# Tuning a Nanobody Against a Bacterial Regulatory-Like Domain, Residue by Residue

The target is the carboxypeptidase regulatory-like domain-containing protein from Bythopirellula, and the binder is a nanobody. Residues are numbered sequentially along each chain as shown, not by an antibody scheme.

Target sequence: MVAAILTASCGGCGSSDRSVVTGHVIRADGSPLALARVIAVSSDGDKTAYASTDTDGSYEITLGSEARGIPPGTYSVYLIEDRGVEEGKMKRTIAKKYTDPNTSGLSIDVVAGESKVFDITTDPP

Starting nanobody: QVQLQESGGGLVQAGGSLRLSCAASGNTFEFYTTGWYRQAPGKEREFVAAISGSGRTKYADSVKGRFTISRDNAKNTVYLQMNSLKPEDTAVYYCASDDNDYWGQGTQVTVSS

No binding measurement informs what follows: every structure and every effect described here is computed.

## The site and the starting contacts

The modelled site combines two kinds of surface. One is a strand face where target residues Arg37, Ile39, Tyr50 and Ile80 offer apolar and aromatic area. The other is a set of loops with mixed charge: Asp82 is acidic, Arg83 and Arg92 are basic, and Val85, Gly88 and Met90 lie among them. Lys96 adds another positive charge from a helix.

In the starting model, the binder's CDR1 lays Phe31 over the strand face, with Tyr32 beside it on Ile80. CDR2 gathers around target Asp82 through Ser52, Gly53, Ser54 and Arg56. CDR3 brings three aspartates, Asp98, Asp99 and Asp101, to the target's basic residues. This starting design is the first incumbent, the design each mutant is compared with until another replaces it.

## CDR3 and the basic loops

The first mutant combines two changes, Phe29 to Val in CDR1 and Asp98 to Leu in CDR3. Phe29 has no steady contact with the target, while Asp98 forms salt bridges with target Arg83 and Arg92. The pair is predicted to be advantageous, and this mutant becomes the incumbent. Val29 still touches nothing steadily, but Leu98 now packs against target Met90. Apolar contact between these two side chains may repay the lost salt bridges, although the two changes are not tested apart. Nearby, Glu30 gains a hydrogen bond to target Tyr50, and Phe31 extends onto Thr48 while leaving Ile80.

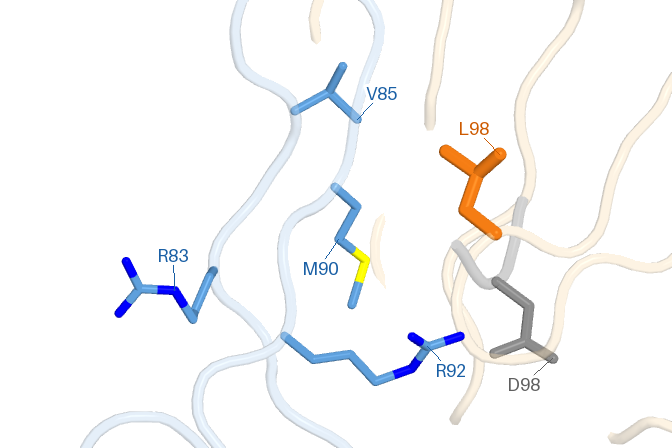
Close-up of Asp98 to Leu, with the old side chain in gray, the new one in orange and target residues Arg83, Val85, Met90 and Arg92 in blue. Only one of the repeated predictions is pictured each time, with dashes for its possible hydrogen bonds; the description keeps to bonds found in a majority of the models.

## CDR1 on the strand face

The next mutant carries a single change, Phe31 to Ile. In the incumbent, Phe31 packs on target Ile39, Thr48 and Tyr50. The change is predicted to be strongly damaging, so the incumbent stays. Ile31 still reaches Arg37, Ile39, Tyr50 and Ile80, so the list of neighbors alone does not account for the size of the drop. A plausible reason is that isoleucine is smaller than phenylalanine and has no aromatic ring to lay on this surface.

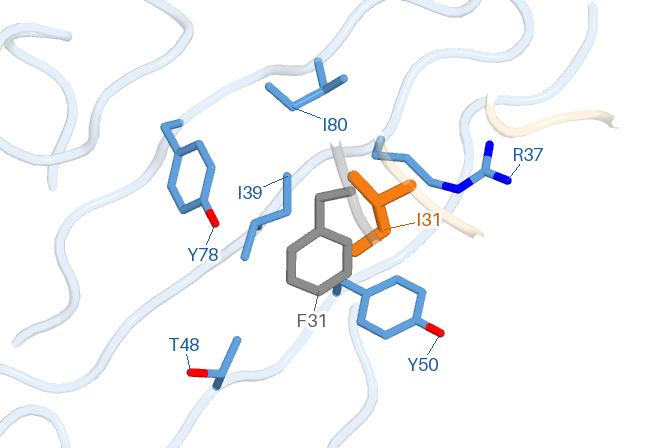
Close-up of Phe31 to Ile, with target residues Arg37, Ile39, Thr48, Tyr50, Tyr78 and Ile80.

## CDR2 and its neighbors

Gly53 to Asn in CDR2 is paired with Asn100 to Trp in CDR3. Gly53 makes a backbone hydrogen bond to target Arg37, and Asn100 only grazes Lys96 and Thr99. Together the changes underperform the incumbent in silico by a wide margin, and it is retained. Asn53 keeps the backbone bond and adds packing on Asp82, but Trp100 gains only slight contact with Ile80 and Thr99. The whole binder shifts, and Tyr32 loses its packing on Tyr78 and its hydrogen bond to the backbone of Thr99. Added bulk at either position could cause the shift; the model does not say which.

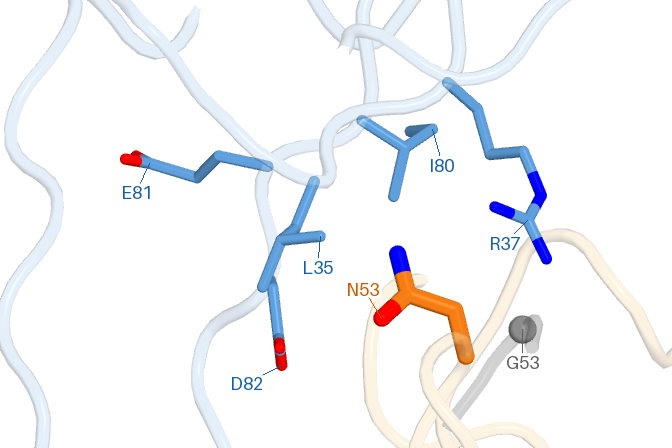
Close-up of Gly53 to Asn, with target residues Leu35, Arg37, Ile80, Glu81 and Asp82.

Glu30 to Met is tested alone, at the edge of CDR1. Glu30 makes a backbone hydrogen bond to target Arg37 and a side-chain hydrogen bond to Tyr50. The change is predicted to be tolerated, with no meaningful difference, and the incumbent is kept. Met30 packs on Tyr50 instead, while Arg56 gains a salt bridge with Asp82 and Gly53 loses its bond to Arg37. Apolar contact with the tyrosine probably makes up for the lost polar one.

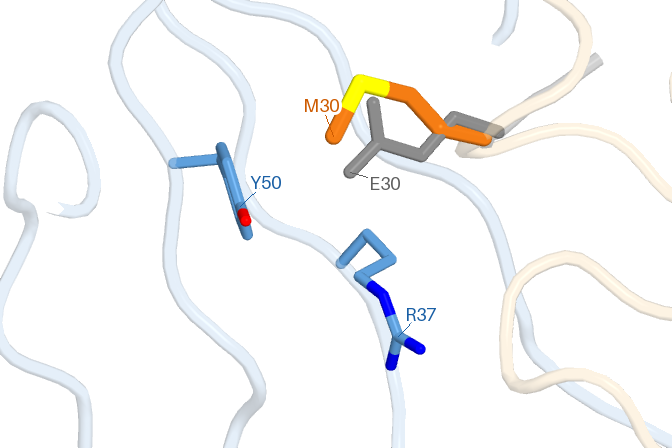
Close-up of Glu30 to Met, with target residues Arg37 and Tyr50.

Another mutant joins Ser54 to Tyr in CDR2 with Asp101 to Gln in CDR3. Ser54 hydrogen-bonds to target Asp82 through both its backbone and its side chain, and Asp101 forms a salt bridge with Arg92. The pair is predicted to destabilize the complex severely, leaving the incumbent in place. The model settles on no reliable placement, so there are no new contacts to read. One possible factor is that neutral glutamine cannot form the salt bridge that aspartate makes, but the much larger side chain at position 54 is an equally open suspect.

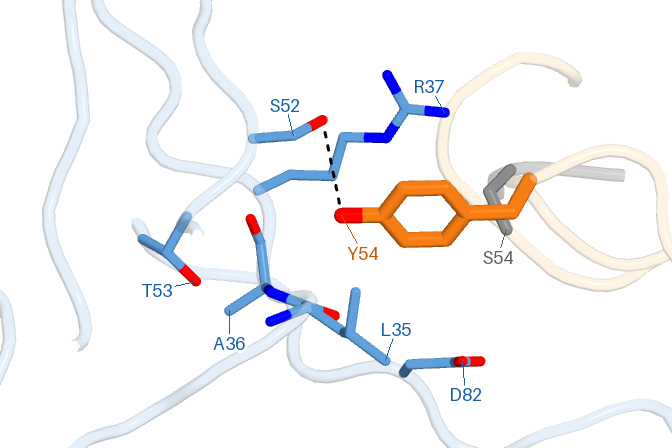
Close-up of Ser54 to Tyr, with target residues Leu35, Ala36, Arg37, Ser52, Thr53 and Asp82.

Gly53 to Asp comes next, together with Asp101 to Glu. As before, Gly53 offers a backbone hydrogen bond to target Arg37, and Asp101 pairs with Arg92. In silico, this mutant falls far below the incumbent, which remains the reference. Again the predicted placement is too uncertain to yield contacts. Asp53 puts a side chain where glycine has none, which may crowd the loop. Glu101 keeps the negative charge on a longer side chain, and its share of the loss is unknown.

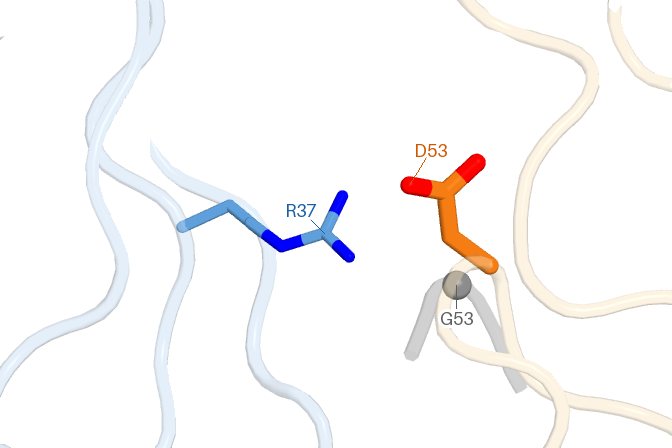
Gly53 to Asp laid onto the earlier design's pose, with target residue Arg37.

Asp101 to Glu appears again, now beside Thr33 to Tyr in CDR1. Thr33 packs on target Met90, and Asp101 has its salt bridge with Arg92. The combination is predicted to be highly damaging, and the incumbent holds. No dependable pose emerges. Tyrosine is much bulkier than threonine and may not fit near Met90, yet Glu101 is common to this mutant and the previous one, so neither change can be blamed alone.

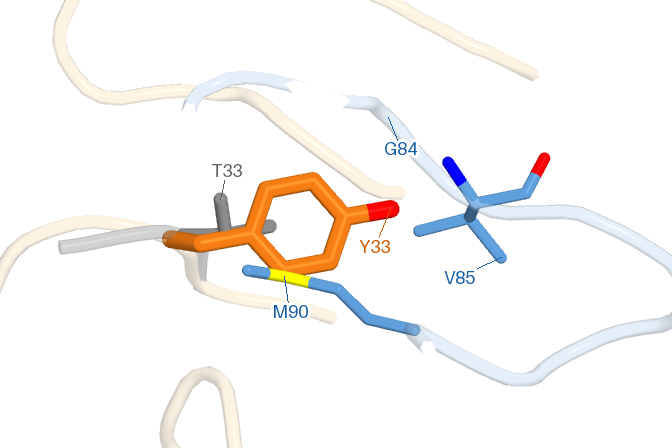
Thr33 to Tyr laid onto the earlier design's pose, with target residues Gly84, Val85 and Met90.

Ser52 to Tyr, a lone change in CDR2, replaces a side chain that hydrogen-bonds to target Asp82. This mutant underperforms in silico by a plain margin, and the incumbent stays. Tyr52 packs on Asp82 and Val85, but Glu30 loses its hydrogen bond to Tyr50, and Thr33 loses Met90. The larger side chain probably disturbs neighboring contacts more than its own packing repays.

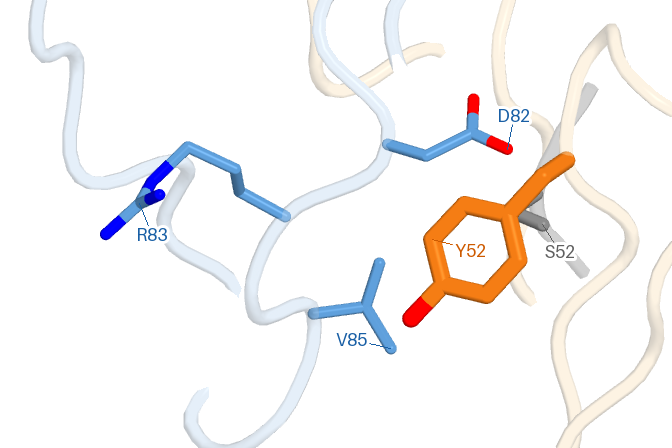
Close-up of Ser52 to Tyr, with target residues Asp82, Arg83 and Val85.

The same position is then tried with Ser52 to Ala, again alone, which removes the hydroxyl that bonds to target Asp82. The predicted effect is neutral, and the incumbent is unchanged. Ala52 hardly meets Asp82, while Arg56 picks up a salt bridge with it. That opposite-charge pairing may cover for the lost hydrogen bond.

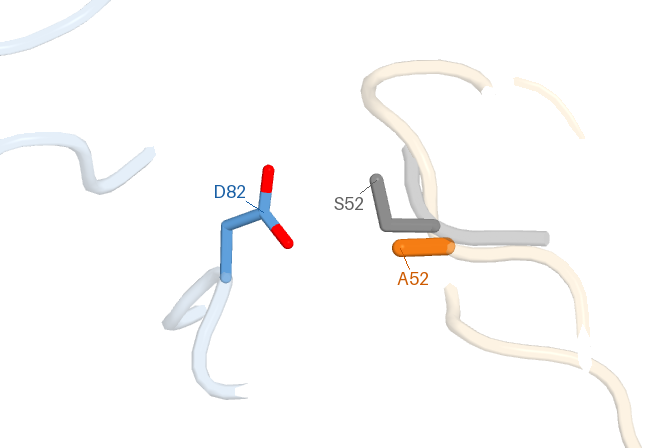
Close-up of Ser52 to Ala, with target residue Asp82.

## The paired aromatics of CDR1

Phe31 to Val and Tyr32 to Gly are made together. Phe31 packs on target Ile39, Thr48 and Tyr50; Tyr32 packs on Tyr78 and Ile80, and its side chain hydrogen-bonds to the backbone of Thr99. The double change is predicted to destabilize the complex greatly, and the incumbent carries on. The model gives no trustworthy pose. Both aromatic rings are gone, which likely strips much of the apolar contact from the strand face.

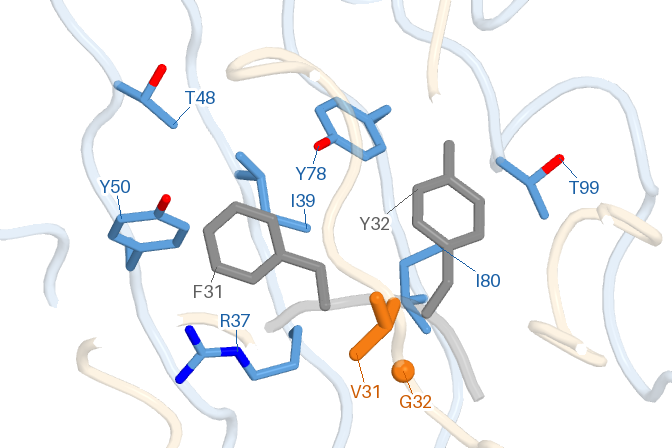
Close-up of Phe31 to Val and Tyr32 to Gly, with target residues Arg37, Ile39, Thr48, Tyr50, Tyr78, Ile80 and Thr99.

## Charge in CDR2 and CDR3

Arg56 to Asn in CDR2 is combined with Asp99 to Asn in CDR3. The side chain of Arg56 hydrogen-bonds to the backbone of target Asp82. Asp99 packs on Ile80 and Met90, and its backbone bonds to Arg92. This mutant outperforms the incumbent in silico and takes its place. Asn56 makes no steady contact, but Asn99 keeps all that Asp99 had and adds a side-chain hydrogen bond to the backbone of Glu81. Removing a negative charge close to acidic Glu81 may help, though the result belongs to the pair.

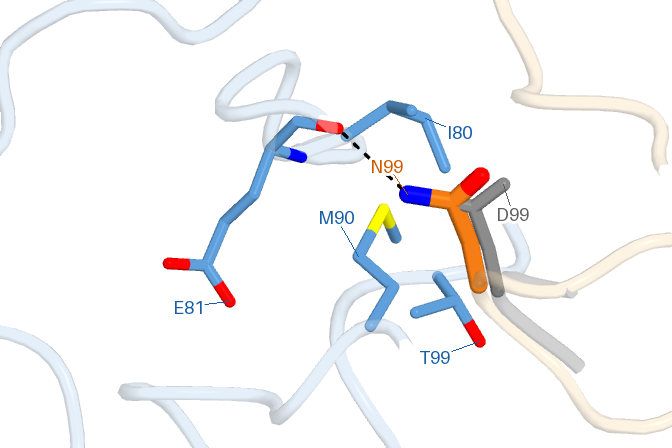
Close-up of Asp99 to Asn, with target residues Ile80, Glu81, Met90 and Thr99.

## Tyr32 and the residues around it

Tyr32 to Phe is paired with Leu98 to Ile. Tyr32 packs on target Tyr78 and Ile80 and hydrogen-bonds to the backbone of Thr99, while Leu98 packs on Met90. The pair is predicted to be damaging, and the incumbent is retained. Phe32 keeps only Ile80, and Ile98 still meets Met90. The pose shifts: Asn27 and Gln1 find new contacts on Tyr78 and Asp100, while Thr33 lets go of Met90. Phenylalanine lacks the hydroxyl needed for the bond to Thr99, a likely part of the cost.

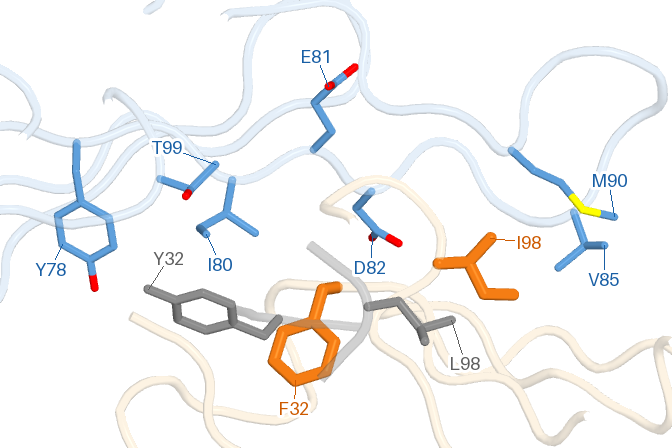
Close-up of Tyr32 to Phe and Leu98 to Ile, with target residues Tyr78, Ile80, Glu81, Asp82, Val85, Met90 and Thr99.

Tyr32 to Ile then joins Thr33 to Tyr. The old Tyr32 has the contacts just described, and Thr33 packs on target Met90. Predicted performance drops heavily, so the incumbent persists. The placement is unresolved. Isoleucine offers neither the ring nor the hydroxyl of Tyr32, which may explain part of the loss, with Tyr33 as a possible contributor.

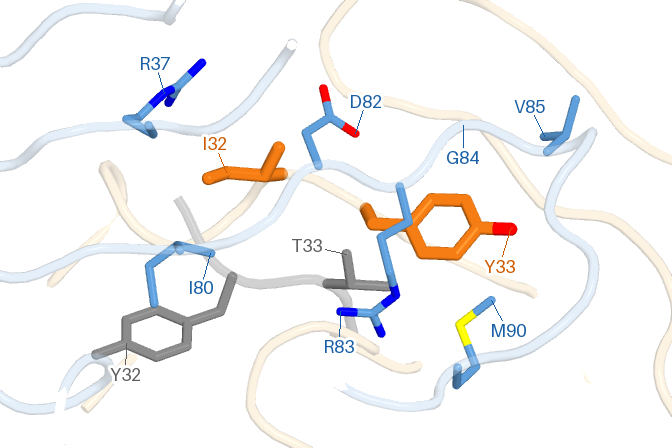
Close-up of Tyr32 to Ile and Thr33 to Tyr, with target residues Arg37, Ile80, Asp82, Arg83, Gly84, Val85 and Met90.

Tyr32 to Met is coupled with Asn99 to Glu. Tyr32 again contributes Tyr78, Ile80 and Thr99 on the target; Asn99 packs on Ile80 and Met90 and bonds to the backbones of Glu81, through its side chain, and to Arg92, through its own backbone. The two changes are predicted to be severely damaging, and the incumbent stands. Met32 finds no steady partner. Glu99 still packs and keeps its bond to Arg92, but the one to Glu81 disappears. Restoring a negative charge near that glutamate may be unfavorable, and the loss of Tyr32 is confounded with it.

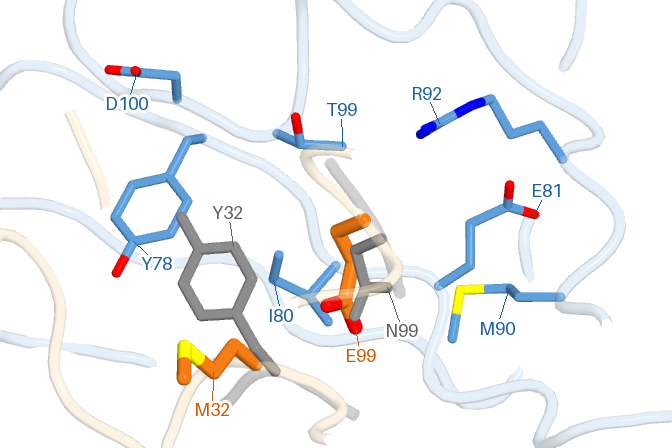
Close-up of Tyr32 to Met and Asn99 to Glu, with target residues Tyr78, Ile80, Glu81, Met90, Arg92, Thr99 and Asp100.

## Contact residues and supporting positions

Thr57 to Ile is a single change in CDR2, at a residue without steady target contact. It is predicted to be neutral, and the incumbent stays. Ile57 does not touch the target steadily either, which fits the flat result.

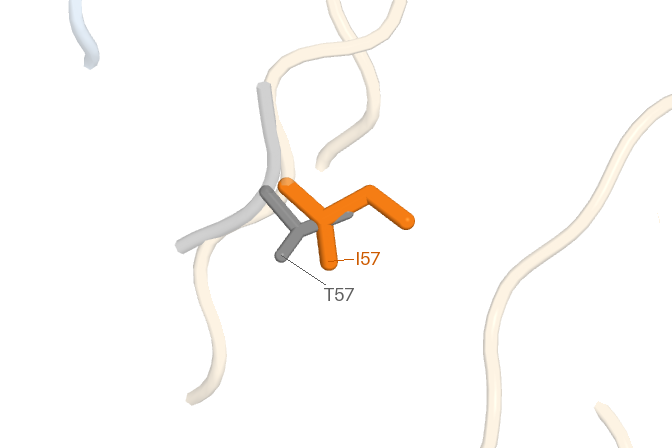
Close-up of Thr57 to Ile, with no target residue close enough to be drawn.

Gly53 to Ser is combined with Leu98 to Phe. Gly53 now makes its backbone hydrogen bond to target Asp82, and Leu98 packs on Met90. The mutant is expected to be far weaker than the incumbent, which is kept. No pose can be relied on. Both new side chains are larger than the old ones, so crowding is a reasonable guess, but its location is unclear.

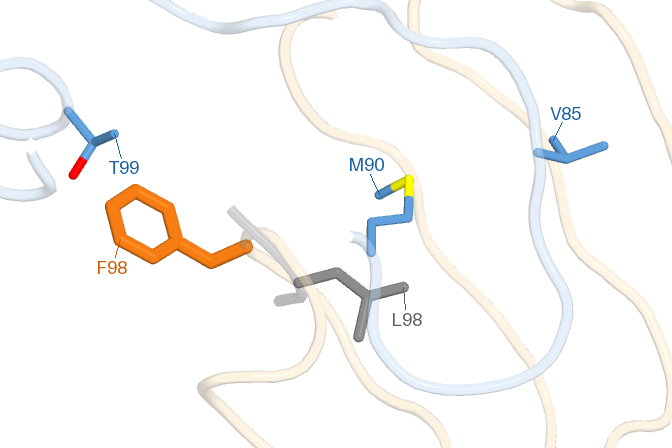
Close-up of Leu98 to Phe, with target residues Val85, Met90 and Thr99.

Thr34 to Ile, made alone, alters a CDR1 residue that has no steady contact with the target. It is predicted to stabilize the complex, and the mutant becomes the incumbent. Ile34 makes no steady contact itself. Elsewhere, Phe31 regains Ile80, the side chain of Lys58 bonds to the backbone of Val85, and the backbone of Gln1 bonds to Asp100; Glu30 loses its bonds to Arg37 and Tyr50, and Tyr32 leaves Tyr78. The effect is presumably indirect, and the contacts do not show how it arises.

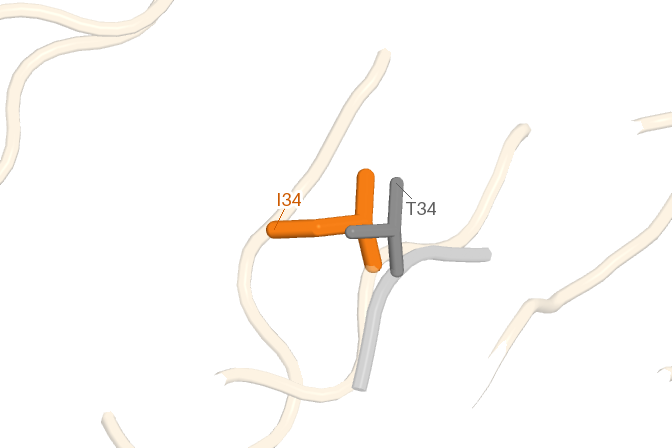
Close-up of Thr34 to Ile, with no target residue close enough to be drawn.

## The final design and what this target wants

The overall best is this last incumbent, predicted to be far better than the start. It carries Phe29 to Val, Thr34 to Ile, Arg56 to Asn, Asp98 to Leu and Asp99 to Asn.

Final nanobody: QVQLQESGGGLVQAGGSLRLSCAASGNTVEFYTIGWYRQAPGKEREFVAAISGSGNTKYADSVKGRFTISRDNAKNTVYLQMNSLKPEDTAVYYCASLNNDYWGQGTQVTVSS

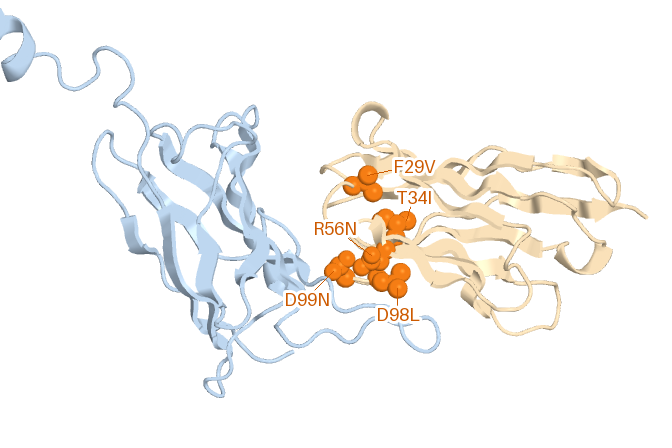
The whole final complex, with the target in pale blue, the binder in pale orange and the side chains that differ from the start as orange spheres.

The predictions favor a large aromatic residue at binder position 31, spread over target Arg37, Ile39, Thr48, Tyr50 and Ile80. Isoleucine alone is costly there, and valine also does poorly in company. Position 32 seems to want tyrosine, for Ile80 and the backbone of Thr99: phenylalanine, glycine, isoleucine and methionine all lose ground, though always alongside another change.

Around target Asp82, position 52 is best kept small, since alanine is tolerated and tyrosine is not. Glycine looks preferable at 53, where asparagine, aspartate and serine all coincide with large losses, each with a partner change. Ser54 supplies two hydrogen bonds to Asp82, and its one replacement, also paired, fares badly.

In CDR3, leucine at 98 suits the apolar patch of Val85 and Met90, and a neutral asparagine at 99 suits the stretch from Ile80 to Arg92; both arrive in pairs, so their individual value is uncertain. Glutamate at 99 and bulky tyrosine at 33 are best avoided, with the same caution. Positions 30 and 57 appear permissive, and isoleucine at 34 shows that a residue without target contact can still matter in the model.